Sequence variants of a minibinder against Schistosoma mansoni cytochrome b-c1 complex subunit 7

The target is cytochrome b-c1 complex subunit 7 from Schistosoma mansoni.

Target sequence: MAYLRTGAEFIASYRSSLNRMSDLQQKIKMFGFNNAYYNQVGLLKHDWLPHSPVWLEALRRLPRELQEARDFRIARASLLYASKHVLPKEQWTTIEDDIPYLEPYVNVVVKEMSDRSNWDNFVNPEIYSE

Starting binder sequence: MSKDDVDLIVEKVGEVLFHPMGISDIESQRRIERLLREQLSDEKLLKRLEKAFEKNDKKEKNRLFGKVKKKVEKEMNQ

Predicted starting complex, target first:
């Protein structure tokens, strides 16, 4: 899994993908991002999205450093929300820093589930009924 | 407007609707996405959205975005 080998390569890939979007897509993405609340409290998108079983497994696999950083961002956001404050604007999450950090781990989990399903199909009753 | 552009609009409206400090379940997420895609199957709406973004028409972007968002919120609260 090449991109799990270095976080810097994944981050650079994400930021490059932002530049490859069409002008229309960039406008839509920036408009939506500027109308979202989560960046004002220092969250990344992957800090708060709903938890599916795949997502929960990806979270379990997250390296300790990334998990600790995620925990800090969530704790800070919770305190800001409780006090009805936001961060100073210079500390708001930027679109360039809103790294989809769970994506590599989600992709691994999905691949493993697909491989397990293919193996199960090979040995299950459908295979024997040939 | 391309399928990728529609997907991005669904993503961005969904992010506002999921409320970052609340936990929404997967079923609610799927329902919101379905409702958004139902609205975004309207070719007239898609054309207006495309023009609003291309022209950077701040009032029209906010009006259309708010209209889509409010309709989904109404359906989710029934």
């Amino acid at each position: 899994m090449a991109y799990l080998r270095t976080g810097a390569e994944f981050i650079a890939s994400y930021r490059s993908s932002l530049n490859r979007m069409s002008d229309l897509q960039q406008k839509i993405k920036m408009f939506g991002f500027n109308n979202a609340y989560y960046n004002q409290v220092g969250l990344l998108k992957h800090d708060w999205l709903p938890h599916s079983p795949v997502w929960l497994e990806a979270l379990r696999r997250l390296p300790r450093e990334l998990q600790e950083a995620r925990d800090f961002r969530i704790a800070r956001a919770s305190l800001l929300y409780a006090s009805k404050h936001v961060l100073p604007k210079e500390q708001w999450t930027t679109i360039e820093d809103d790294i989809p950090y769970l994506e590599p781990y989600v992709n691994v989990v999905v691949k493993e589930m697909s491989d397990r399903s293919n193996w199960d199909n090979f040995v299950n009753p459908e295979i024997y009924s040939e | 407007m391309s399928k990728d552009d529609v997907d991005l609009i669904v993503e961005k409206v969904g992010e506002v609707l999921f409320h970052p400090m609340g936990i929404s379940d997967i079923e609610s997420q799927r329902r919101i996405e379905r409702l958004l895609r139902e609205q975004l199957s309207d070719e007239k709406l898609l054309k207006r959205l495309e023009k609003a973004f291309e022209k950077n028409d701040k009032k029209e972007k906010n009006r259309l975005f708010g209209k889509v968002k409010k309709k989904v919120e109404k359906e989710m609260n029934q």

All structures and outcomes described here are predicted by a model, and none has been measured in an experiment.

The first candidate carries the binder mutations F18→W/I26→Y/E54→Q and is predicted to bind about as well as the starting design. In helix 1, the larger ring at position 18 moves from target W48 to target L49 and P50. In helix 2, Y26 rests against target S52, whereas isoleucine only grazed P50 and H51. In helix 3, Q54 keeps the backbone hydrogen bond to target K27. The contacts appear to be rearranged without net benefit, and the starting design is retained.

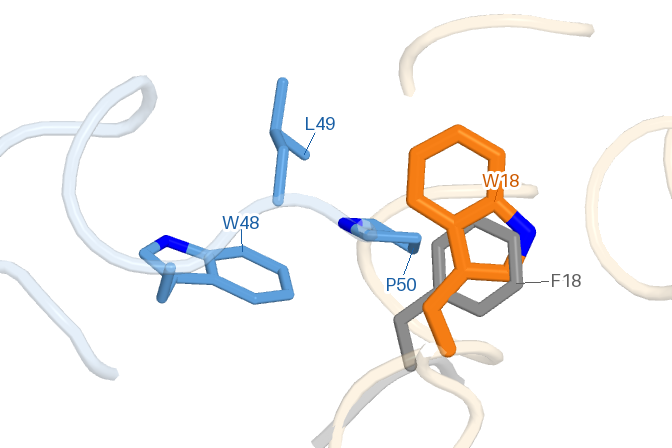
Binder F18→W beside target W48, L49 and P50, with the old side chain in gray, the new one in orange and target residues in blue. Each close-up shows one of several predicted models, with close polar atoms joined by dashes; some don't hold up in repeat predictions, and the text doesn't count them.

With D4→E, in helix 1, the binder is predicted to bind slightly better. Glutamate keeps the negative charge and adds a methylene group, but both side chains only skim target Q25, so the contacts do not explain the small gain. This candidate becomes the best design so far.

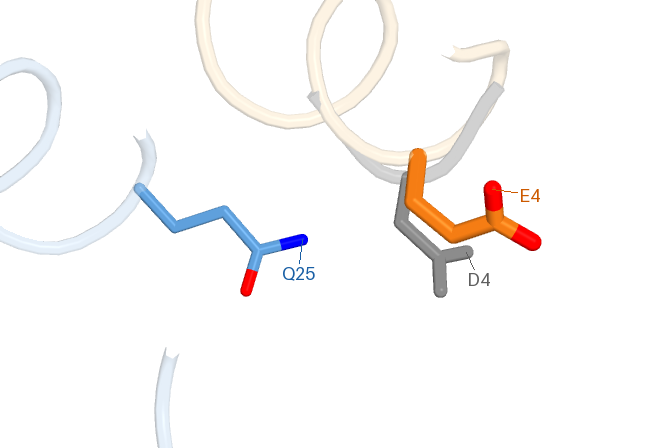
Binder D4→E near target Q25.

Adding E15→M/P20→R gives a candidate that is predicted to bind better. Binder E15 lay against target W48 and formed a salt bridge with K45; methionine gives up the charge pairing and lies against target Y38 and K45. Further along helix 1, P20 touched target Y37, Y38, L43 and W48, whereas arginine only brushes N35, and the neighboring binder H19 now meets target A36. A flexible nonpolar side chain may suit this aromatic patch, and removing proline may relax the helix, but the effects cannot be separated. Both mutations are carried forward.

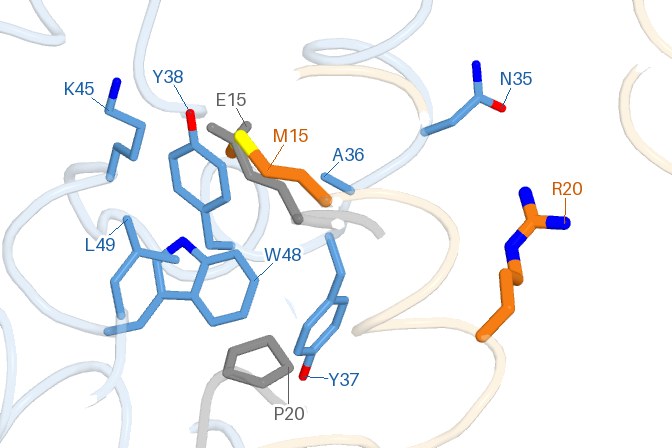
Binder E15→M/P20→R with target N35, Y37, Y38, K45 and W48.

V13→M/E50→K leaves predicted binding essentially unchanged. In binder helix 1, methionine makes less contact with target F31 than valine did, despite its length. In helix 3, K50 settles against target L24, which glutamate scarcely reached. Binder R30 also gains hydrogen bonds to the backbone of target S129 and E130, with no evident benefit. The candidate is set aside.

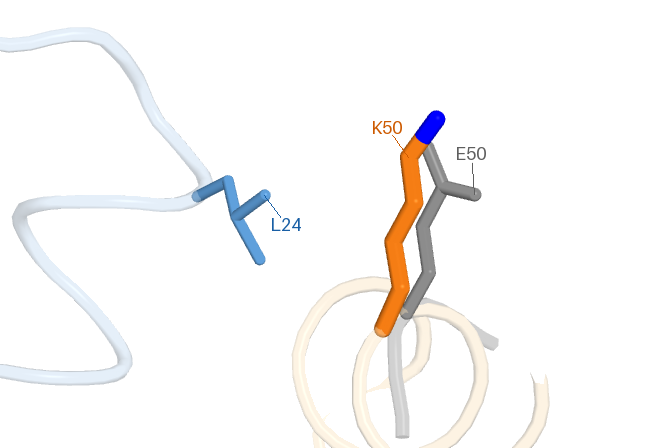
Binder E50→K next to target L24.

The candidate L8→Q/M15→E/Q29→F is predicted to bind far worse than the best design so far. Binder Q8 still meets target Q25 and I28, but places a polar amide against the hydrophobic isoleucine. E15 recovers its salt bridge with target K45 and loses Y38, while F29 in helix 2 touches target P50 as glutamine did. The loss of nonpolar surface along helix 1 is a plausible cause, although no mutation is isolated. None is kept.

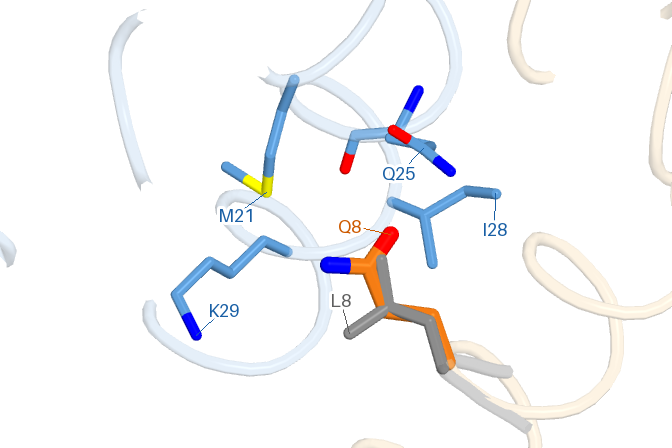
Binder L8→Q among target M21, Q25, I28 and K29.

On its own, E50→K is predicted to bind neither better nor worse. The lysine again turns a marginal approach to target L24 into a contact, presumably through its aliphatic stem, and binder V16 gains contact with target F31. These additions seem to count for little here, and the best design so far stands.

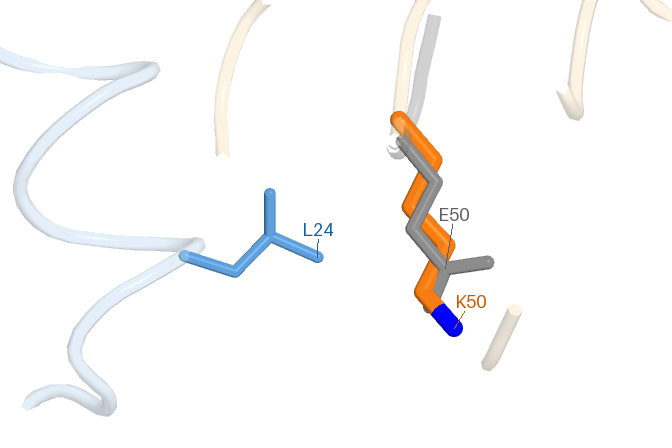
The single binder mutation E50→K with target L24.

Worse binding is predicted for M15→F/S24→D. Binder F15 keeps methionine's contacts with target Y38 and K45 and extends to A36, W48 and L49. Loop residue 24 stays at the fringe of target P50 as either serine or aspartate. Elsewhere, binder K12 loses target I28, H19 exchanges side-by-side contact with target A36 for hydrogen bonds, and binder E11 approaches the like-charged target E130. The rigid ring may displace its neighbors, or the new loop charge may be unfavorable. Both mutations are dropped.

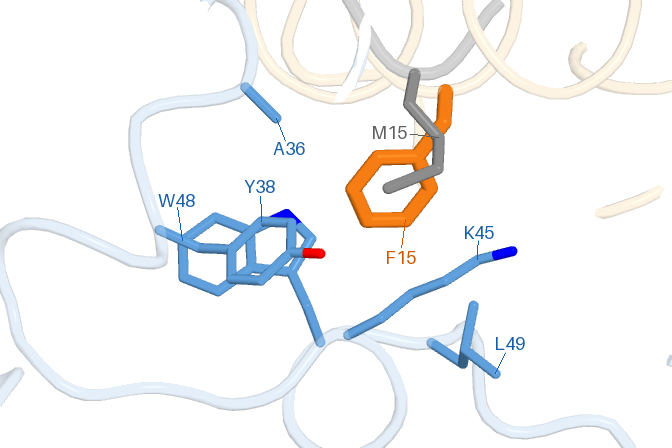
Binder M15→F with target A36, Y38, K45, W48 and L49.

The combination F18→M/E50→K/F65→L is predicted to bind far better. Binder F18 had only a glancing contact with target W48, and the more flexible methionine sits against target P50 instead. K50 again meets target L24, while L65 in helix 4 largely gives up phenylalanine's contact with target F31. Binder V16 now reaches F31, and H19 reaches W48. Since E50→K alone made no difference, the gain probably involves one or both phenylalanine replacements, perhaps by letting helix 1 seat more closely. All three mutations enter the best design so far.

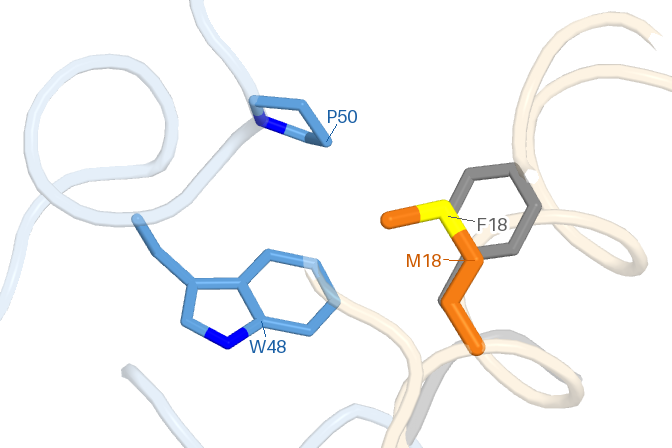
Binder F18→M beside target W48 and P50.

With D5→S/I26→S, the design is predicted to bind far worse. Binder D5, early in helix 1, formed a hydrogen bond with target Q25 that the shorter serine does not make. S26 keeps isoleucine's contact with target P50 and adds S52 and a hydrogen bond to the H51 backbone. However, binder H19 loses target W48, and binder K61 loses target F31. The new polar contacts apparently fail to offset these losses, and the candidate is discarded.

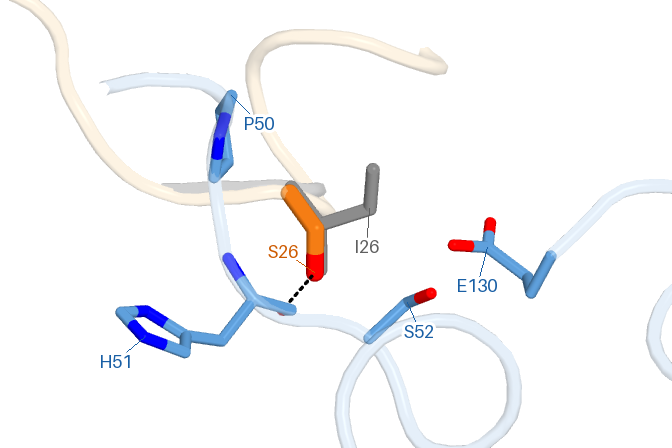
Binder I26→S with target P50, H51, S52 and E130.

K12→H/R30→E/N56→D is predicted to bind about the same as the best design so far. In helix 1, histidine preserves lysine's contacts with target I28, K29 and G32 while removing a positive charge from beside target K29 and K45. Binder residue 30 loses its faint contact with target S52, and loop residue 56 moves closer to target K27. Relieving the apparent repulsion brings no net gain in this combination, so the mutations are not adopted.

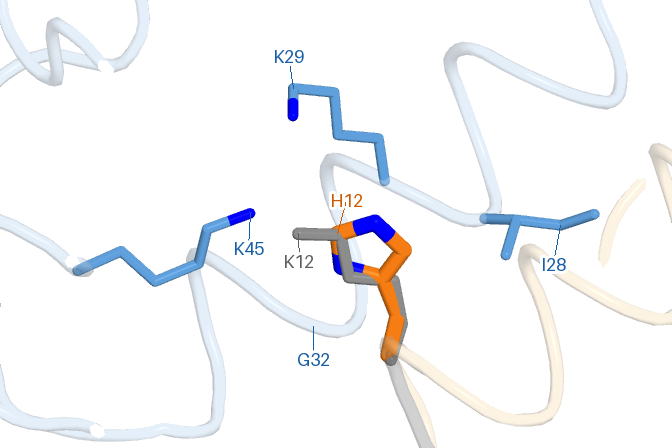
Binder K12→H with target I28, K29, G32 and K45.

The single mutation V16→H yields a candidate predicted to bind worse. Valine, in binder helix 1, fits against target F31, G32 and N35, whereas histidine retains only a slight contact with N35. Binder K12 and H19 also lose target I28 and A36, respectively. Glycine allows a neighboring helix to come very close, so this site probably favors a compact nonpolar side chain over a larger polar ring. Valine is kept.

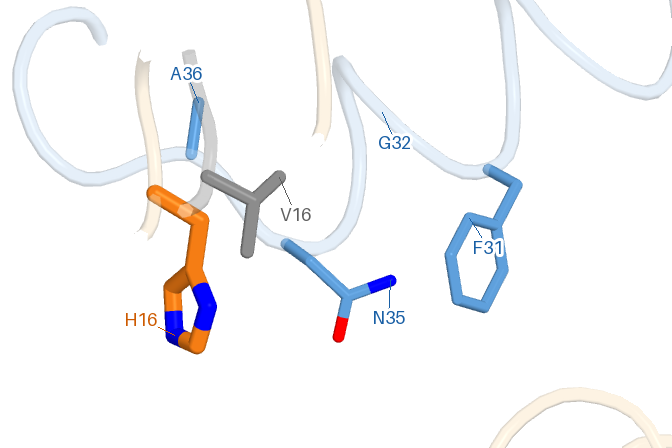
Binder V16→H facing target F31, G32, N35 and A36.

For V16→L/H19→W/D25→M, predicted binding is far worse. Binder L16 shifts from target F31 and G32 toward A36, keeping N35. W19 keeps target Y37 and W48 but trades A36 for Y38 and L43, and loop residue 25 leaves the edge of target P50 for E130. Leucine vacates the same surface as histidine did at position 16, suggesting that size matters there, though the other mutations may share the cost. None is carried forward.

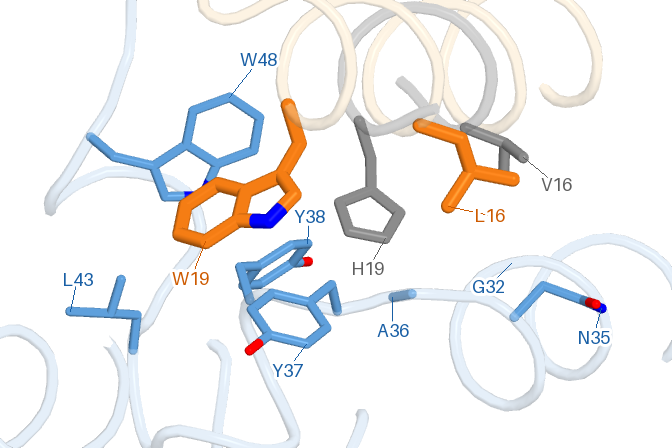
Binder V16→L/H19→W with target G32, N35, A36, Y37, Y38, L43 and W48.

The candidate D5→W/K12→Y/F53→I is predicted to bind far worse. Binder W5 lies against target L24 and I28 but lacks aspartate's hydrogen bond to Q25. Y12 gains a hydrogen bond to target K29 and loses I28. In helix 3, I53 keeps target I28 and exchanges F31 for L24 and K27. Binder L8 and V16 also lose target I28 and F31, respectively, so the fit around these hydrophobic residues may be disturbed. The best design so far is unchanged.

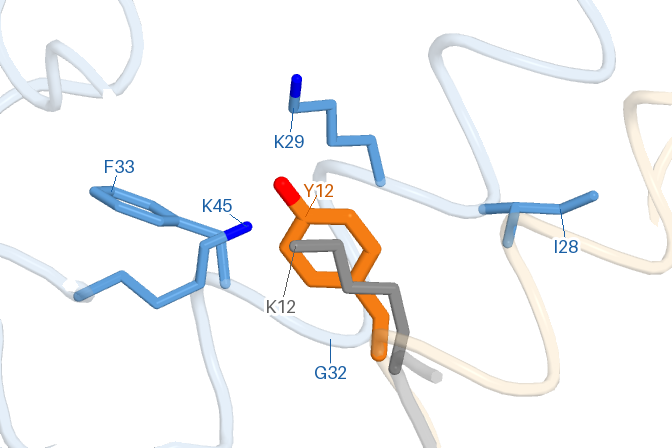
Binder K12→Y with target I28, K29, G32, F33 and K45.

Introducing H19→M/R30→Q makes predicted binding far worse. Binder H19 spanned target A36, Y37 and W48, of which methionine retains only W48. Q30, in helix 2, loses arginine's marginal contact with target S52. Because position 30 accepted glutamate in an earlier combination, the loss of histidine is the likelier cause. Neither mutation is retained.

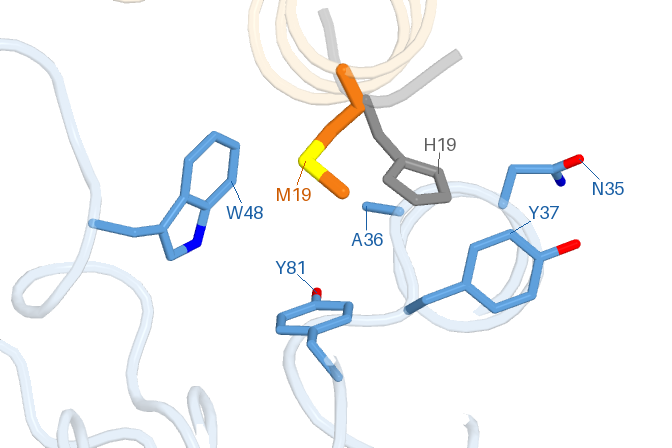
Binder H19→M with target N35, A36, Y37, W48 and Y81.

D5→Y/E11→Y/K12→Y, all in binder helix 1, is predicted to bind far worse. Y5 touches target L24 in place of the hydrogen bond to Q25. Y11 replaces the salt bridge to target K45 with a hydrogen bond and contacts to K45 and L49, while Y12 covers target I28, K29 and G32 as lysine did. Binder H19 also loses target W48. Aromatic bulk seems a poor substitute for the two acidic side chains, although the individual effects are unresolved, and the candidate is not kept.

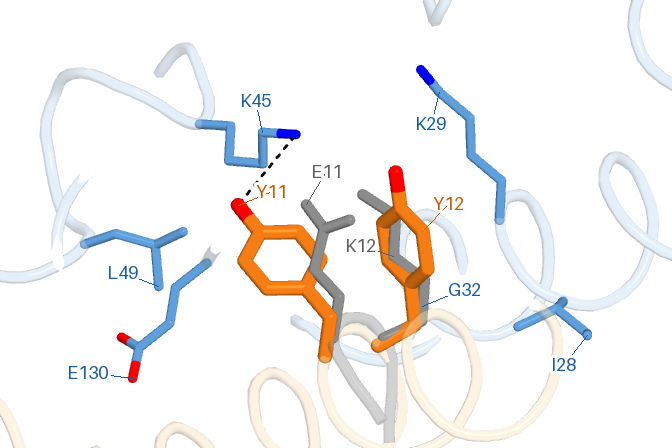
Binder E11→Y/K12→Y with target I28, K29, G32, K45 and L49.

The best design overall carries D4→E/E15→M/F18→M/P20→R/E50→K/F65→L. It is predicted to bind far better than the starting design, and its interface is modelled with confidence.

Final binder sequence: MSKEDVDLIVEKVGMVLMHRMGISDIESQRRIERLLREQLSDEKLLKRLKKAFEKNDKKEKNRLLGKVKKKVEKEMNQ

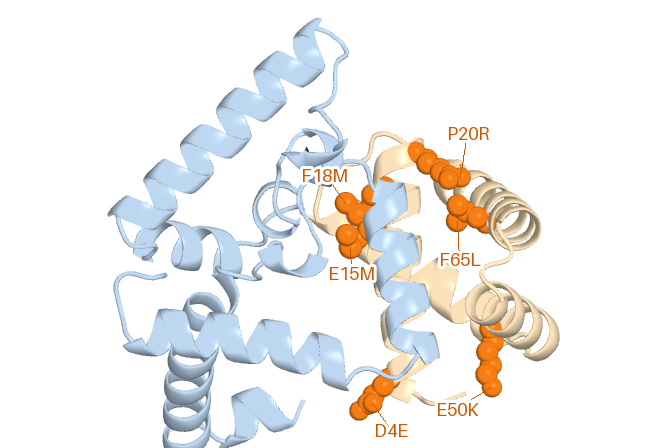
The final complex, with the target in pale blue, the binder in pale orange and side chains that differ from the start as orange spheres.

The predictions favor a binder whose helix 1 carries most of the interface with side chains of modest size. Nonpolar L8 and I9 cover target I28, compact V16 fits against target F31, G32 and N35, and H19 spans target A36, Y37 and W48. Flexible M15 meets target Y38, K45 and W48, and M18 meets target P50, though each was introduced alongside other mutations. Binder D5 supplies a hydrogen bond to target Q25, and E11 a salt bridge to target K45. From the other helices, F53 adds aromatic contact with target I28 and F31, while I26 and Q29 adjoin target P50.

The predictions disfavor enlarging binder position 16 and, on the evidence of combined mutations, replacing D5 or H19, making position 8 polar, or placing glutamate or phenylalanine at position 15. No candidate that adds a large aromatic side chain is predicted to bind better, even where the ring reaches more of the target.